Fitting a nanobody to a DUF7674 domain

A surface that mixes aromatic rings with acidic side chains poses a chemical problem: a binder has to cover the rings without leaving charged groups stranded beside them. The target, a DUF7674 domain-containing protein from Pseudomonadota, presents such a surface, formed mostly by helices.

Target: MQTNSAFYLAARARFPDFAEKADRKYFEYWDEQPRAEGAYGWFESAANALNAEMKREGDLAGCSEFFEFVDSIFASASEEVRRCIDVSFVENLFWQVPPAKAAAYWNKLPPQLQALYVGFHNRPPI

Starting nanobody: QVQLQESGGGLVQAGGSLRLSCAASGNTYSLNSMGWYRQAPGKEREFVAAILRFGYTRYADSVKGRFTISRDNAKNTVYLQMNSLKPEDTAVYYCASPEKGYWGQGTQVTVSS

The predicted pose of the binder on its target:
Amino acid sequence: MQTNSAFYLAARARFPDFAEKADRKYFEYWDEQPRAEGAYGWFESAANALNAEMKREGDLAGCSEFFEFVDSIFASASEEVRRCIDVSFVENLFWQVPPAKAAAYWNKLPPQLQALYVGFHNRPPI
Amino acid sequence: QVQLQESGGGLVQAGGSLRLSCAASGNTYSLNSMGWYRQAPGKEREFVAAILRFGYTRYADSVKGRFTISRDNAKNTVYLQMNSLKPEDTAVYYCASPEKGYWGQGTQVTVSS
């Protein structure tokens, strides 16, 4: 995966229902429709859509599948895409999610992504 | 907690310029995207511009080519340079990190014809 635009398009193609939720978060905050040039910012909105799922304790399997997709991209991605995953996506996961509700989703987050989170936040969200 | 404080608003004639500043204080390491929004009397709040941690920028179509957002991470400050101001730009301007739920108190910009 070489660009954030390609990553954005792949995520939308693979997870259309989740992408719709992320698009609604993006529009709610930025008052515009997302597009490939805004891919970096879209992944912040994707993290916040997942945070909303965690707060309602919904769709653990779907969230886990999305985590595994992101993890599969990270290992061989360009520096641009790795930075997007690290800073725009992982850094913003679990924002204002109560620890008790975060635990199941944290346990499904692959170890590589967990390490990114702890590297920035200095502790897990649980 | 993060506090956002806008400054630099005021009264300016059409065609003039203003530079808004947004100083962030507190636990600012949690801020990724920052933006400017505006609200005119009797209207809904609208997006103006955003800047992301690594310098990516976005603008509303109504301000493209006239406004420039920039960021000084060392000072934890975001700027909005507003050129070629029009009466339609009259509003209260808010600095925000909306996905984190942080909003400033706003600064009034009034553009007279």

Numbering runs sequentially along each chain, without an antibody scheme. Every structure and binding outcome here is computed, and nothing has been measured. Each step mutates one nanobody residue in the running best, initially the starting design.

With E99→D, the nanobody is predicted to bind much more weakly. In CDR3, E99 lies against target Y29, E44 and S45 and hydrogen-bonds to target W30, S45 and N48. The aspartate variant cannot be placed with confidence. It keeps the negative charge near target E44, but is probably too short to reach those partners.

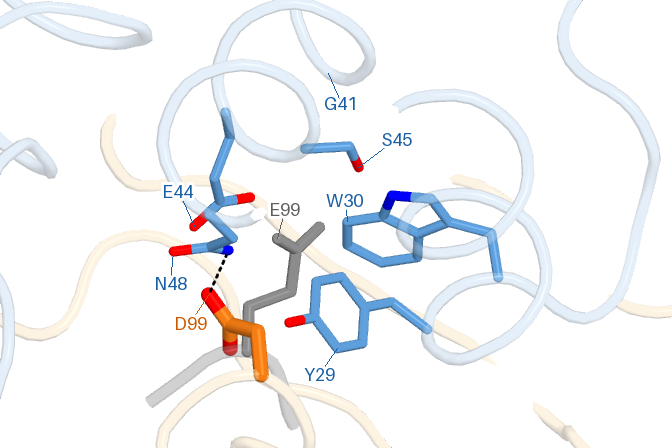
E99→D near target W30, E44, S45 and N48, with the old side chain gray, the new one orange and target residues blue. Only one of the repeated predictions is pictured each time, with dashes for its possible hydrogen bonds; the text counts only contacts that most of the models share.

Y29→D gives a poorer predicted binder. The nanobody's own Y29, in CDR1, rests against target F120, and with aspartate the modelled complex becomes uncertain. A small charged group is presumably a poor substitute for a ring beside phenylalanine.

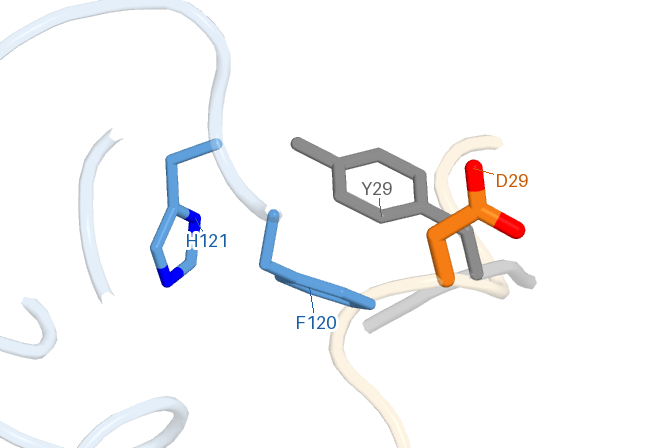
Y29→D beside target F120 and H121.

E99→G is predicted to be harmful. Glycine removes the side chain that touches target Y29, E44 and S45, and no reliable binding arrangement emerges. Relieving the like-charge pairing with E44 apparently cannot make up for leaving this space empty.

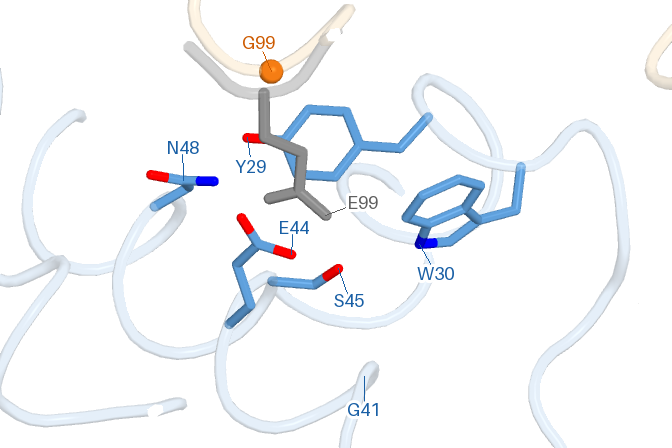
E99→G among target Y29, W30, E44, S45 and N48.

F54→I is predicted to be harmless, though no improvement, so phenylalanine stays. This CDR2 ring touches target Y40, R83 and V87, and isoleucine keeps Y40 and R83. Nanobody N32 loses its hydrogen bond to the target V87 backbone, while the backbone of nanobody E99 gains one to target N48. The ring itself seems dispensable.

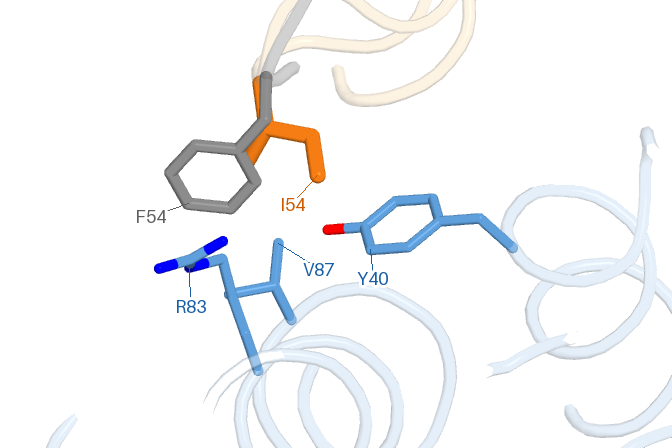
F54→I with target Y40, R83 and V87.

E99→H leaves predicted binding about the same, and glutamate is retained. Histidine sits against target Y29, E44 and N48 without glutamate's hydrogen bonds, and nanobody Y56 gains contact with target G38, including a backbone hydrogen bond. Filling the space without a negative charge may offset the lost bonds.

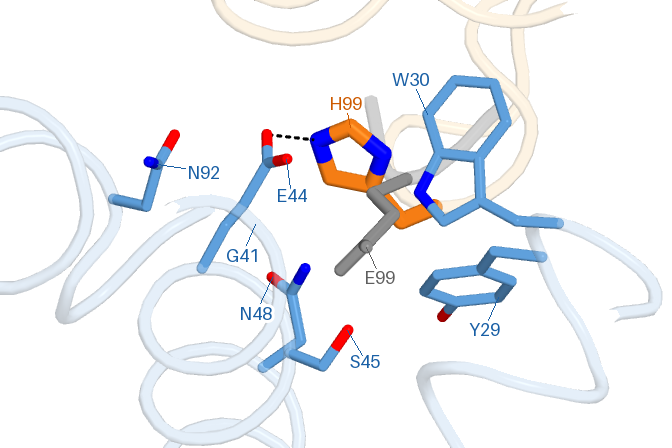
E99→H facing target Y29, E44 and N48.

R53→K makes a far better predicted binder and becomes the running best. In CDR2, arginine forms a salt bridge with target E91. Lysine preserves it and also leans against target V87, while nanobody S30 comes into contact with target W95. The slimmer side chain may fit this mixed acidic and nonpolar spot better, although these modest changes do not fully explain so large a gain.

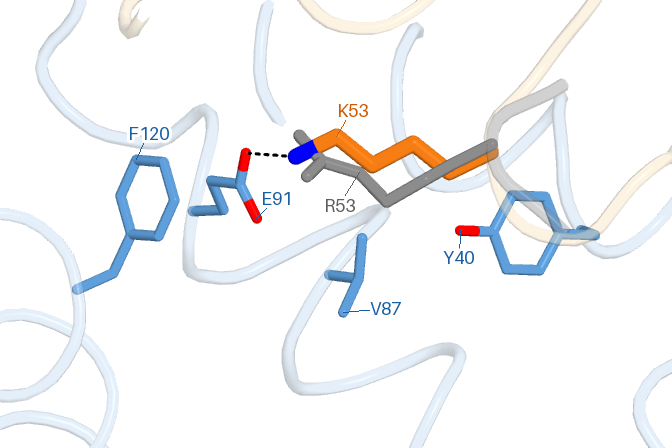
R53→K near target V87 and E91.

After R58→K, the design is predicted to bind far more weakly. R58, also in CDR2, hydrogen-bonds to target Y26 and forms a salt bridge with target E32. Lysine touches target W30 and E32 but makes neither bond, and nanobody E99 loosens its hold on target S45. Positive charge alone seems insufficient here, perhaps because the reach of arginine's broad guanidinium group matters.

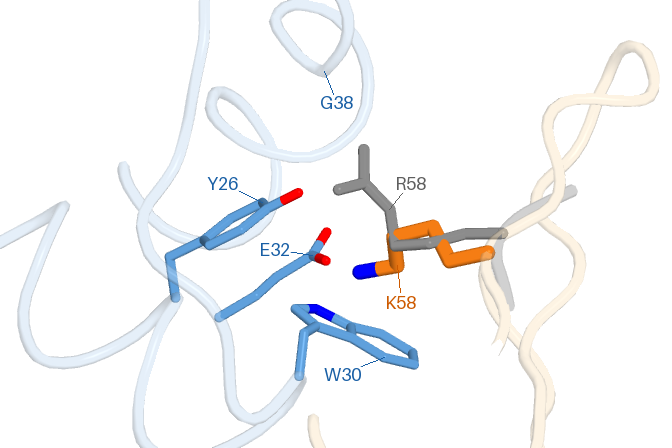
R58→K with target Y26, W30 and E32.

L52→F is predicted to be helpful, and it joins K53 in the running best. Leucine at this CDR2 position contacts only target Y40, whereas phenylalanine spans W30, Y40 and G41. Glycine's lack of a side chain plausibly leaves room for a ring between the target's aromatics. The gain comes despite nanobody R58 now lying near the like-charged target R35.

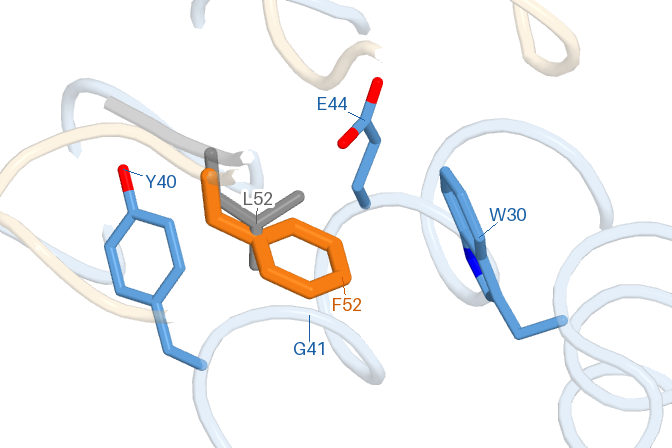
L52→F among target W30, Y40 and G41.

N32→K yields a much poorer predicted binder. In the running best, this CDR1 asparagine nestles against target E44 and N92 and hydrogen-bonds to E91, N92 and the V87 backbone. With lysine there is no dependable model of the complex. Despite the nearby acids, the site probably suits a compact amide that can both donate and accept hydrogen bonds.

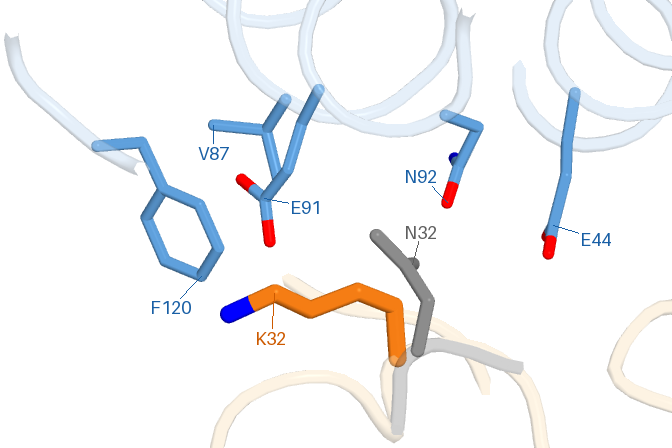
N32→K surrounded by target E44, V87, E91 and N92.

The A50→L variant is predicted to bind more weakly. Both side chains touch target W30 from CDR2, but the contacts shift elsewhere. Nanobody N32 trades its hydrogen bonds to target V87 and E91 for bonds to Y40 and E44, and nanobody S30 leaves target W95. The extra bulk may nudge the whole nanobody out of position.

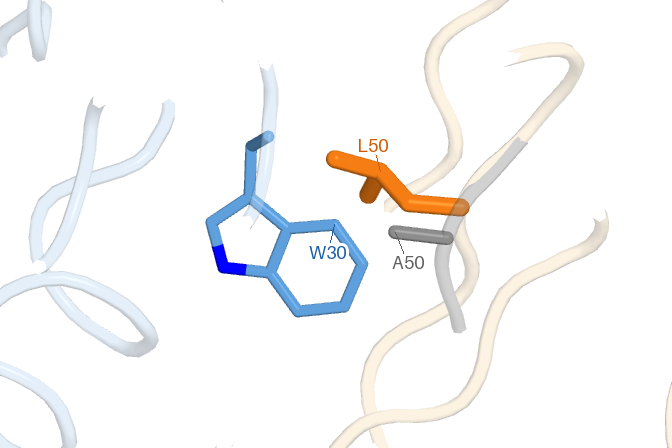
A50→L against target W30.

R58→V is predicted to be very harmful. Arginine's salt bridge with target E32 disappears, and valine only grazes target Y26, E32, R35 and G38. Nanobody N32 also draws away from target N92. As with lysine, losing the salt bridge is a likely cause, and removing the positive charge near R35 does not compensate.

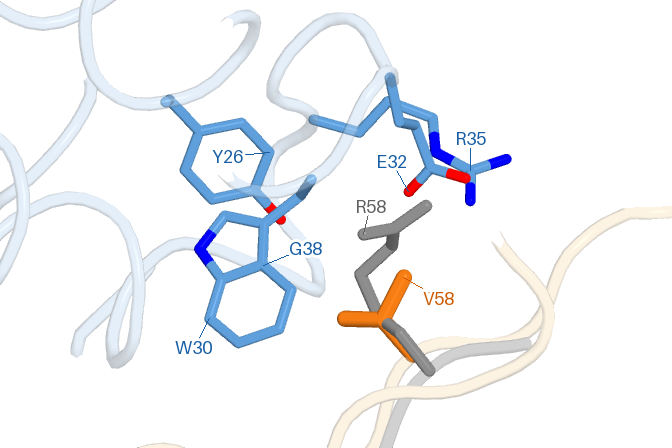
R58→V near target Y26, E32, R35 and G38.

F52→V produces a poorer predicted binder. Valine still meets target W30 and Y40 but no longer reaches G41, and separating nanobody R58 from target R35 does not rescue it. Leucine also misses G41, which suggests that the ring's advantage lies in covering this whole patch.

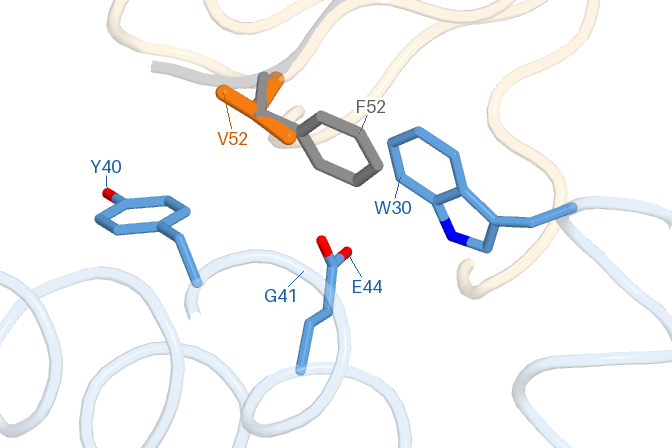
F52→V beside target W30, Y40 and G41.

With Y102→S, predicted binding is far weaker. The CDR3 tyrosine lies against target W95, while serine makes no lasting contact with the target. Nanobody N32 loses contact with target N92, and nanobody E99 loses its hydrogen bond to target W30. The aromatic pairing may therefore steady the neighbouring interface too.

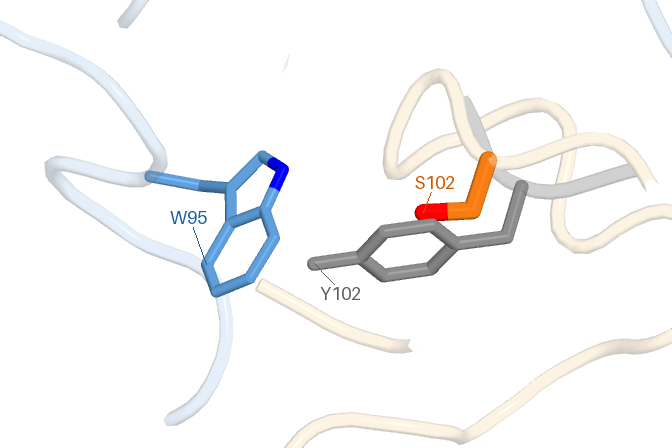
Y102→S next to target W95.

The E99→M design is predicted to bind more tightly and takes over as the running best. Methionine gives up glutamate's hydrogen bonds but fits along target Y29, E44, S45 and N48, and the backbone of nanobody S33 gains a hydrogen bond to E44. Taken with aspartate, glycine and histidine, this suggests that the position needs enough length to fill the space and does best without a negative charge beside E44.

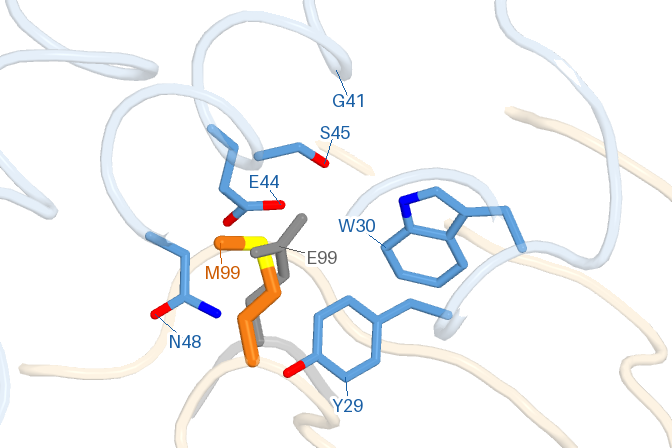
E99→M along target Y29, E44, S45 and N48.

F54→E is an equally good predicted binder, more or less, and is not carried forward. Glutamate keeps the contact with target Y40, loses V87 and forms a salt bridge with R83, while nanobody K53 settles against target E91. The new charge pair may simply balance the lost nonpolar contact. Like isoleucine, it points to a tolerant position.

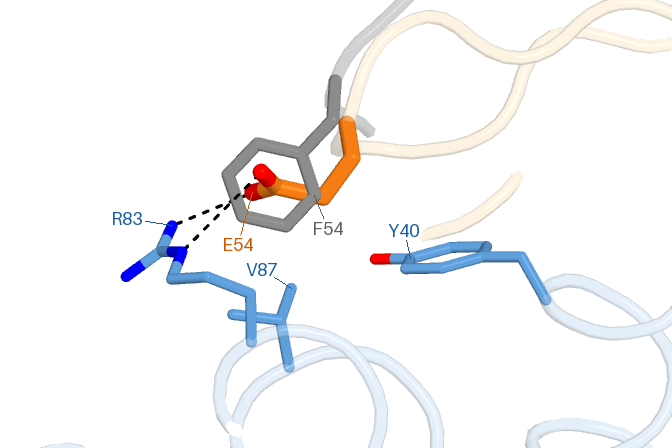
F54→E with target Y40, R83 and V87.

Y56→F is predicted to be harmful. In the running best, this CDR2 tyrosine rests against target Y40 and hydrogen-bonds to target N4. Phenylalanine keeps the ring contact but lacks the hydroxyl, so the lost bond to N4 is the likely cost.

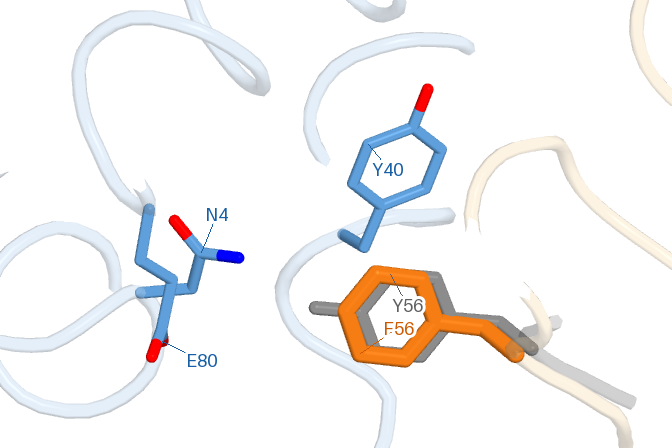
Y56→F near target N4 and Y40.

Y56→W likewise is predicted to bind more weakly. Tryptophan loses both of tyrosine's partners, target N4 and Y40, and merely brushes target E37. Nanobody N32 also slips from target N92. The larger ring apparently cannot sit where tyrosine does or stand in for its hydroxyl.

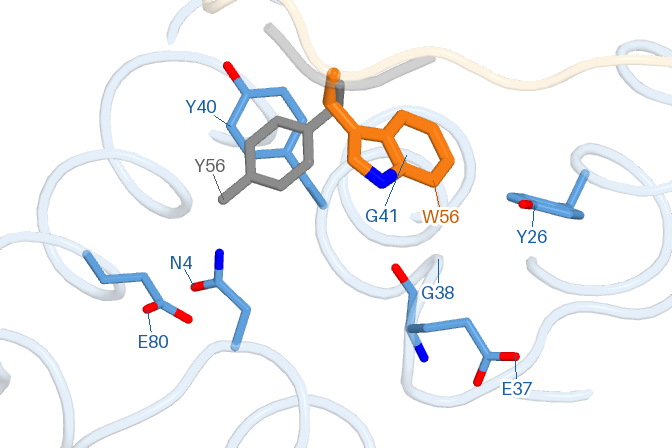
Y56→W among target N4, E37 and Y40.

The best design overall carries L52→F/R53→K/E99→M. It is a far better predicted binder than the starting nanobody, and its interface is modelled with confidence.

Final nanobody: QVQLQESGGGLVQAGGSLRLSCAASGNTYSLNSMGWYRQAPGKEREFVAAIFKFGYTRYADSVKGRFTISRDNAKNTVYLQMNSLKPEDTAVYYCASPMKGYWGQGTQVTVSS

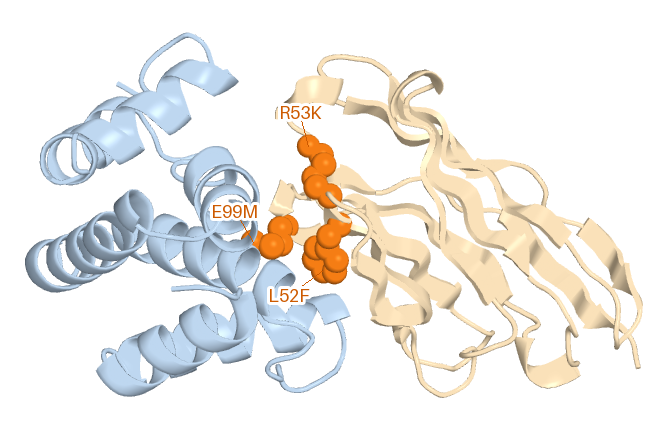
The whole final complex, with the target pale blue, the nanobody pale orange and the side chains that differ from the start as orange spheres.

Against this target, the predictions favor covering the exposed rings with aromatic side chains: nanobody F52 over target W30, Y40 and G41, nanobody Y102 against target W95, and nanobody Y29 against target F120. Nanobody position 56 does best with tyrosine, whose ring meets target Y40 and whose hydroxyl reaches N4. Position 99 favors a long, neutral methionine beside target E44, and position 50 a small alanine beside target W30.

The favored polar contacts are specific: lysine at nanobody position 53 for target E91, arginine at 58 for target E32, and asparagine at 32 for target E91 and the V87 backbone. Position 54 is more forgiving, accepting phenylalanine, isoleucine or glutamate. The predictions argue against short side chains at 99, replacing the rings at 29, 52 and 102 with small residues, adding bulk at 32, 50 or 56, and treating lysine and arginine as interchangeable.